Designing an antibody against LsrG

The target is the autoinducer-2 modifying protein LsrG from Enterobacteriaceae: MHVTLVEINVHEDKIDEFIEVFRQNHLGSVQEEGNLRFDVLQDPEVNSRFYIYEAYKDEDAVAFHKTTPTTKPVSRNWNL

The starting antibody Fv, numbered sequentially along each chain, is: VH: QVQLQQSGPEDVKPGASVKISCKASGYSFSSSYTVTNWVKQSPGKGLEWLAHILLNGNTFYNPSLKSRATLTVDKSSSTVYLELRSLTSEDSSVYYCARIVYSSGNFRLAYWGQGTTVTVSS VL: DIVMTQTPSSLPVSLGDQASISCRSSQSLDEFLGLYLLEWYLQKPGQSPKLLIYKASTRASGVPDRFSGSGSGTDFTLKISRVEAEDLGIYYCFQNSNLPFTFGAGTKLELK

All structures and binding effects here come from computation, not measurement.

The first variant, light-chain Phe32Asp, is predicted to bind worse than the starting antibody. Neither settles into a reliable pose, so contacts cannot explain the loss from this aromatic-to-acid swap in CDR-L1.

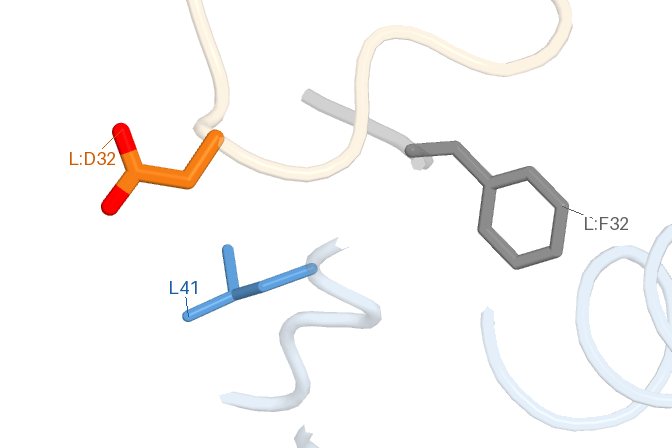
Light-chain Phe32Asp near target Leu41, with the old binder laid onto the new pose, the old side chain gray, the new one orange and target residues blue. The close-ups each come from a single predicted structure, whose polar contacts are dashed; a bond that most other predictions lack is treated as absent in the text.

Heavy-chain Tyr102His, in CDR-H3, is predicted to bind far better and becomes the current lead. The model now places the antibody convincingly, with the histidine grazing Asp16 and Ile19 on a target helix. The smaller ring may fit more easily, though such light contact hardly explains the size of the gain.

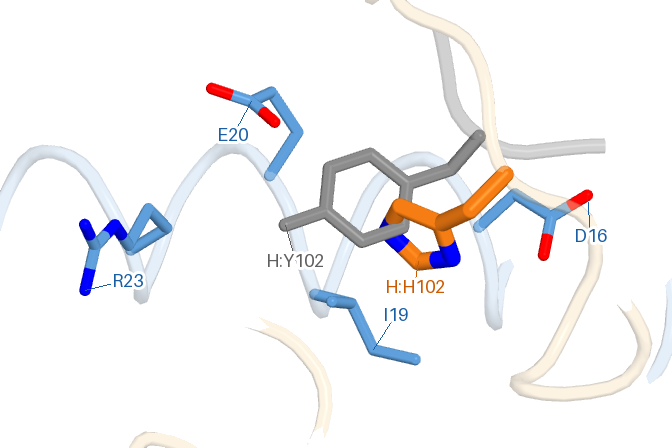
Heavy-chain Tyr102His with target Asp16, Ile19, Glu20 and Arg23.

Adding heavy-chain Tyr33Ile and Phe60Arg gives a new lead, predicted to bind better. In CDR-H1, Ile33 keeps the tyrosine's contact with target Glu17 and Glu20 but lets go of Asp16. In CDR-H2, Phe60 only brushed target Gln31, whereas the long, polar arginine hydrogen-bonds to both the side chain and backbone of target Gln24. Light-chain Leu33 also gains contacts with target Val40 and Phe50, while heavy-chain His52 and Ser104 lose hydrogen bonds. Either mutation could be responsible.

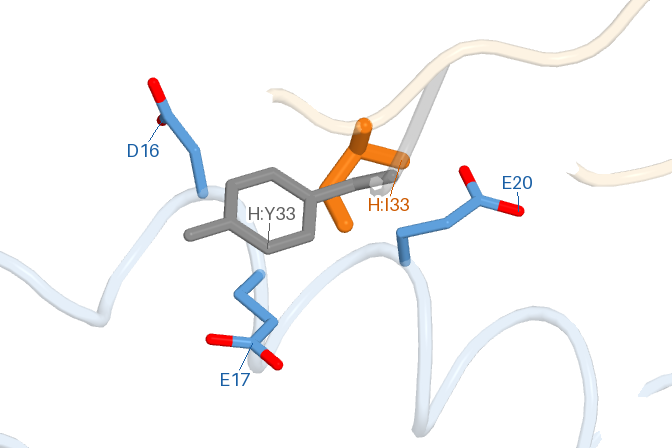
Heavy-chain Tyr33Ile with target Asp16, Glu17 and Glu20.

With heavy-chain Ser103Lys and light-chain Phe101Thr, predicted binding is far worse. The lysine, like the serine, only skims target Asp16. Phe101 in CDR-L3 rested against target Leu27, and the short threonine loses that hydrophobic contact, which seems the likelier cause.

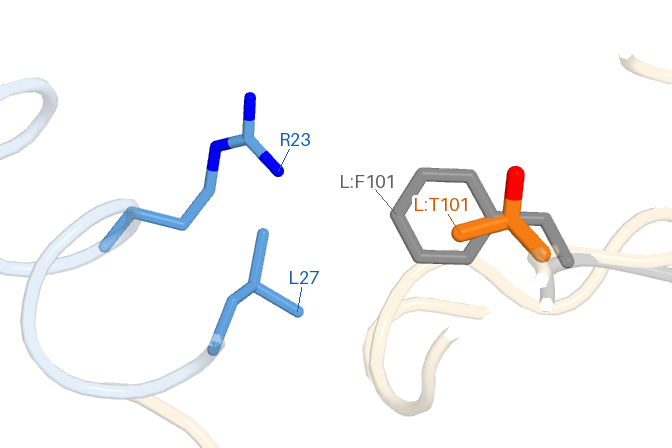
Light-chain Phe101Thr with target Arg23 and Leu27.

Heavy-chain Ile33Tyr, Arg60Asn and Phe107His together are predicted to bind far worse. No dependable pose remains. The original residues contacted target Glu17 and Glu20, Gln24, and Ile19 respectively, so the variant disturbs several points along the helix at once.

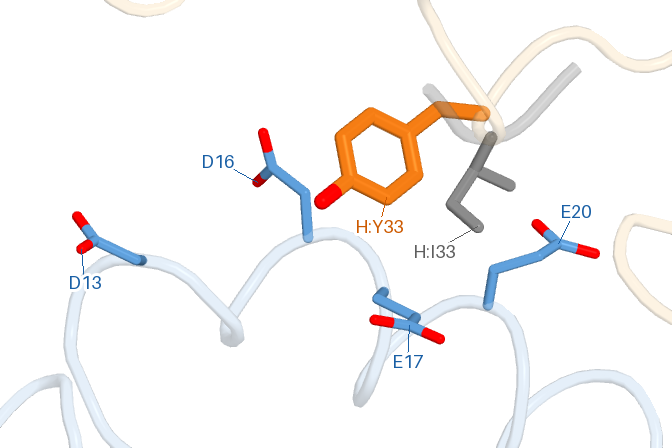
Heavy-chain Ile33Tyr, laid onto the earlier pose, with target Asp13, Asp16, Glu17 and Glu20.

Heavy-chain Ser103Tyr leaves predicted binding about the same, and the lead stands. Both side chains make only glancing contact with target Asp16, suggesting that this position has room to spare and little to grip.

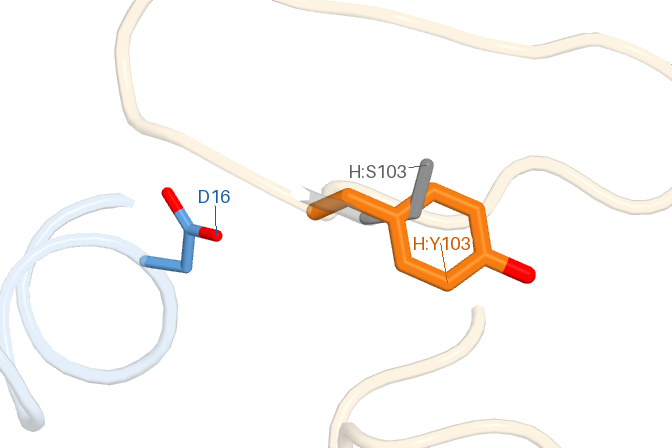
Heavy-chain Ser103Tyr with target Asp16.

The next variant combines heavy-chain Val35Leu and Ser103Tyr with light-chain Leu33Met. It is predicted to bind better and takes the lead. The flexible methionine keeps the leucine's contacts with target Ile19 and Val40 and reaches Gln42, although Phe50 and a backbone hydrogen bond to Val40 drop out. Heavy-chain residue 35 shifts its faint contact from target Glu20 to Arg23 and Gln24, and heavy-chain His52 regains its hydrogen bond to Gln24. Tyr103 makes no lasting contact and was neutral alone, so the other two mutations are the likelier contributors.

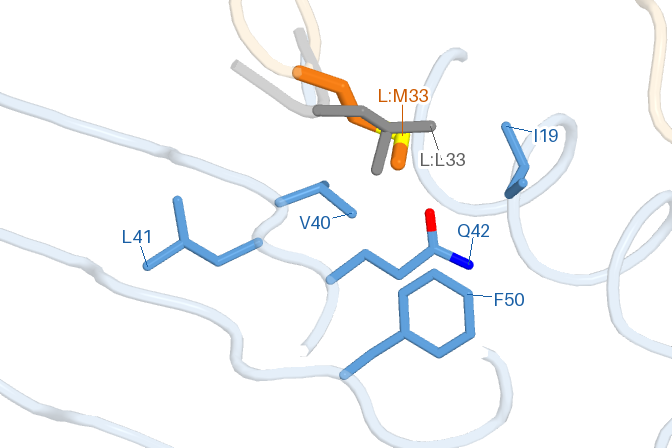
Light-chain Leu33Met with target Ile19, Val40, Leu41, Gln42 and Phe50.

Light-chain Asp30His, Leu35Phe and Leu37Asp, all in CDR-L1, are predicted to bind better again and are carried forward. Asp30 hydrogen-bonded to target His26. The histidine instead lies against target Val30, while neighboring light-chain Glu31 picks up a backbone hydrogen bond to His26. Residue 35 stays clear of the target, and Asp37 touches target Arg23 more lightly than the leucine did, despite their opposite charges. The contributions cannot be separated here.

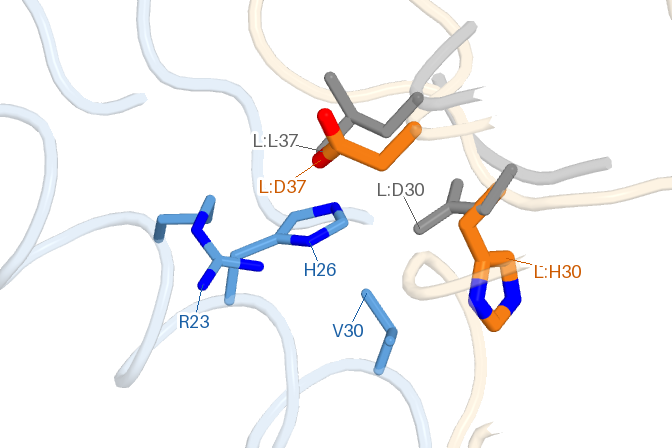
Light-chain Asp30His and Leu37Asp with target Arg23, His26 and Val30.

Heavy-chain Ile33Leu with light-chain Phe32Val and Asn98Pro is predicted to bind far worse than the current lead. The pose becomes uncertain. In the lead, Phe32 nestles among target Ile19, Phe22, Arg23, His26 and Val40, a space valine is probably too small to fill. However, leucine may also disturb Ile33's fit against target Glu17, Glu20 and Val21, and proline may bend CDR-L3 near target Leu27.

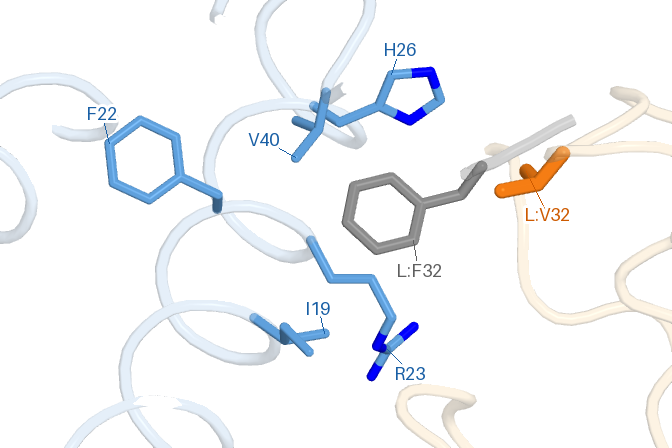
Light-chain Phe32Val, laid onto the earlier pose, with target Ile19, Phe22, Arg23, His26 and Val40.

Predicted binding is essentially unchanged by heavy-chain Asn56Ser, which is not kept. The shorter serine gives up a marginal CDR-H2 contact with target Pro73, apparently one of little value.

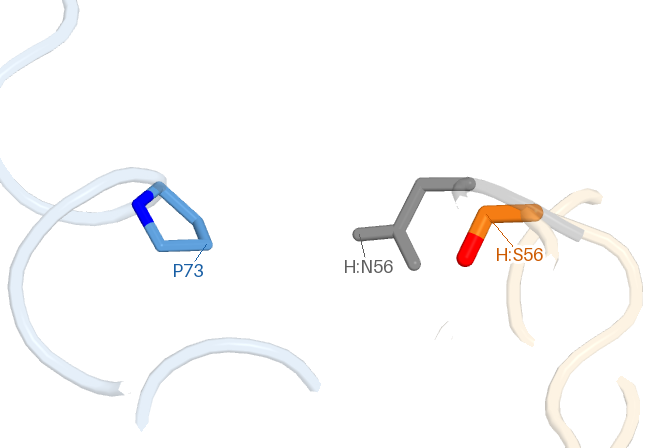
Heavy-chain Asn56Ser with target Pro73.

A variant with heavy-chain Asn56Leu and Tyr103Lys plus light-chain Phe32Leu is predicted to bind far worse. It cannot be placed reliably. Both heavy-chain positions are peripheral and have tolerated other changes, so suspicion falls on Phe32. Leucine is hydrophobic too, but lacks the broad, flat ring.

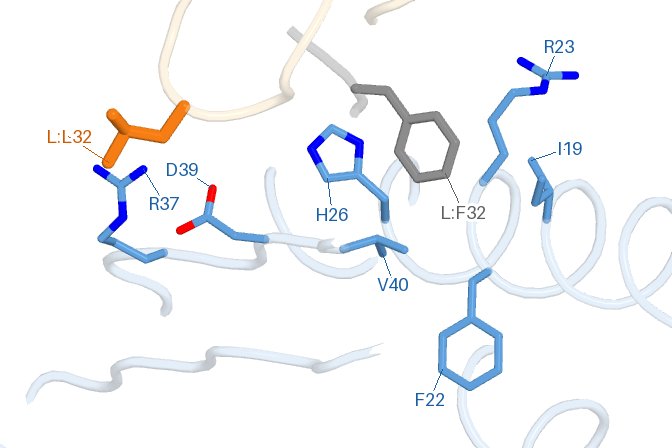
Light-chain Phe32Leu, laid onto the earlier pose, with target residues including Ile19, Phe22, Arg23, His26 and Val40.

Combining heavy-chain Arg60Asn and Ser104Lys with light-chain Phe32Gln also gives far worse predicted binding. Again no clear pose emerges. Asparagine may be too short to reach target Gln24, lysine removes the hydroxyl of a serine that hydrogen-bonds to target Asp16 in the lead, and glutamine brings a polar group to Phe32's largely hydrophobic site. Any of these could matter.

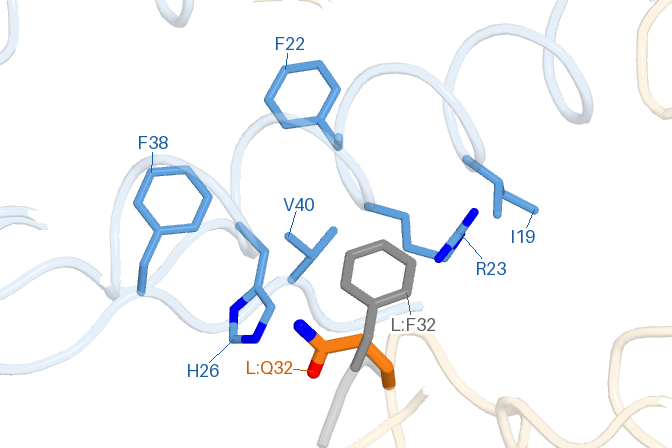
Light-chain Phe32Gln with target Ile19, Phe22, Arg23, His26, Phe38 and Val40.

Heavy-chain Ile33Tyr, light-chain Phe32Met and light-chain Phe101Lys make a variant predicted to bind far worse. Its placement is unresolved. It removes the rings that meet target Phe22 and Leu27 while restoring bulk beside target Glu17 and Glu20, so blame cannot be assigned to one mutation.

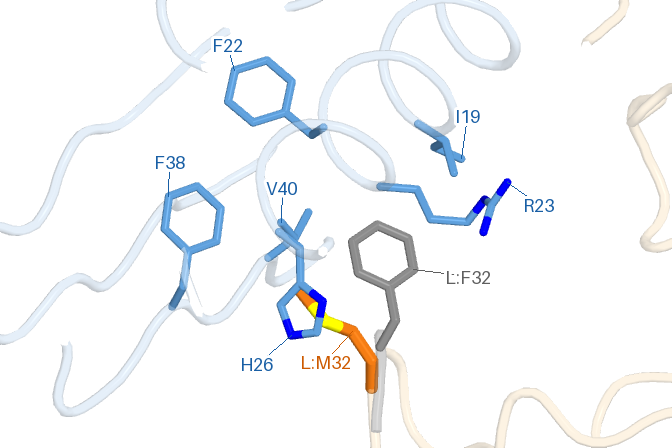
Light-chain Phe32Met, laid onto the earlier pose, with target Ile19, Phe22, Arg23, His26, Phe38 and Val40.

Reverting with light-chain Asp37Leu makes no real difference to predicted binding, and Asp37 stays. Leucine sits more fully against target Arg23, and heavy-chain Ile33 and Phe107 gain contacts with target Asp16 and Ile19, to no net benefit. This suggests the earlier CDR-L1 gain came from His30, Phe35 or both.

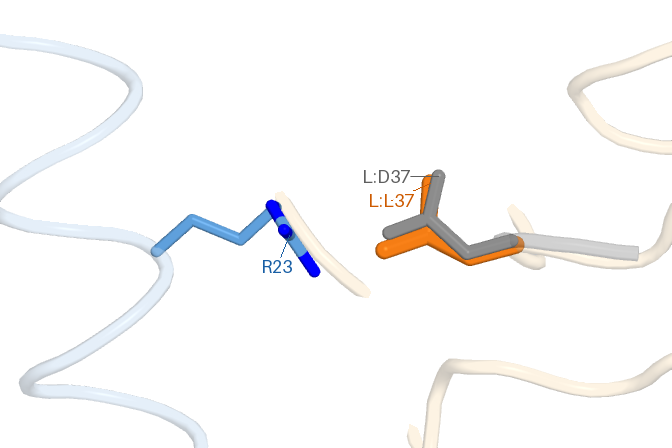
Light-chain Asp37Leu with target Arg23.

For heavy-chain Leu54His with light-chain Asn96Arg and Phe101Val, the prediction is far worse binding. Residue 54 leaves target Gln24 and merely grazes Glu20. Arg96 brings a positive charge close to target Arg23, where the asparagine was neutral, and Val101 loses target Leu27. A new backbone hydrogen bond between light-chain Leu99 and target Gln31 evidently does not compensate.

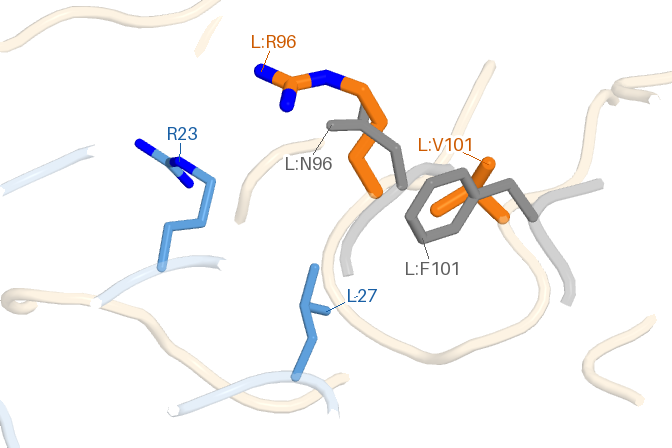
Light-chain Asn96Arg and Phe101Val with target Arg23 and Leu27.

On its own, light-chain Phe101Arg is predicted to bind far worse. The arginine only brushes target Gln24 and Leu27, and heavy-chain Arg60 loses its hydrogen bonds to Gln24. As with threonine, valine and lysine, a plausible reading is that Leu27 needs a large hydrophobic partner, which may also steady the neighboring contacts.

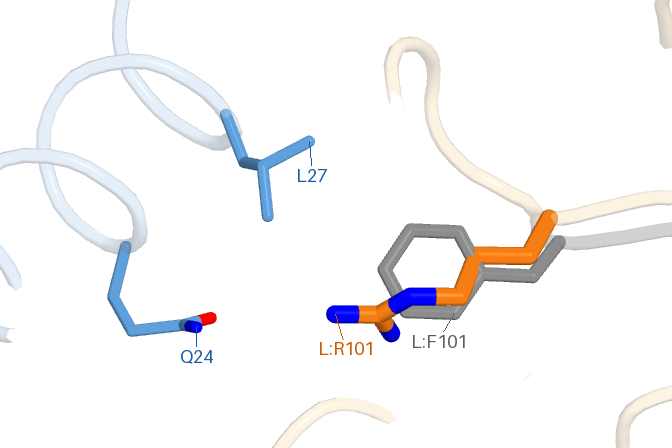
Light-chain Phe101Arg with target Gln24 and Leu27.

The best design overall carries heavy-chain Tyr33Ile, Val35Leu, Phe60Arg, Tyr102His and Ser103Tyr, with light-chain Asp30His, Leu33Met, Leu35Phe and Leu37Asp. It is predicted to bind far better than the start, with a well-defined modelled interface: VH: QVQLQQSGPEDVKPGASVKISCKASGYSFSSSITLTNWVKQSPGKGLEWLAHILLNGNTRYNPSLKSRATLTVDKSSSTVYLELRSLTSEDSSVYYCARIVHYSGNFRLAYWGQGTTVTVSS VL: DIVMTQTPSSLPVSLGDQASISCRSSQSLHEFMGFYDLEWYLQKPGQSPKLLIYKASTRASGVPDRFSGSGSGTDFTLKISRVEAEDLGIYYCFQNSNLPFTFGAGTKLELK

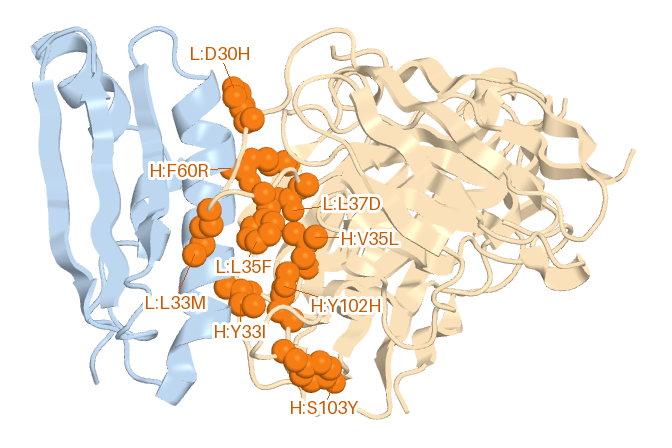
The final complex, with the target pale blue, the binder pale orange and side chains that differ from the start as orange spheres.

The predictions favor a binder that follows the target's helical surface from Asp16 to Gln31 and reaches the strand residues Val40, Gln42 and Phe50. The light chain supplies the main hydrophobic contacts: Phe32 among target Ile19, Phe22, Arg23, His26 and Val40, Met33 against the strands, and Leu99 and Phe101 on target Leu27. Light-chain His30 adds contact with target Val30. Both phenylalanines look worth keeping, since every replacement fared worse, though most came with other mutations.

On the heavy chain, the predictions favor histidine over tyrosine at 102, the clearest single gain despite its slight contact. With less certainty, they favor a compact isoleucine at 33, a small hydrogen-bonding serine at 104 for target Asp16, and polar His52 and Arg60 alongside Leu54 around target Gln24. Heavy-chain 56 and 103 and light-chain 37 tolerate some change. The things to avoid are small or charged replacements for the two light-chain rings and, probably, more positive charge near target Arg23, which already has heavy-chain Arg108 close by.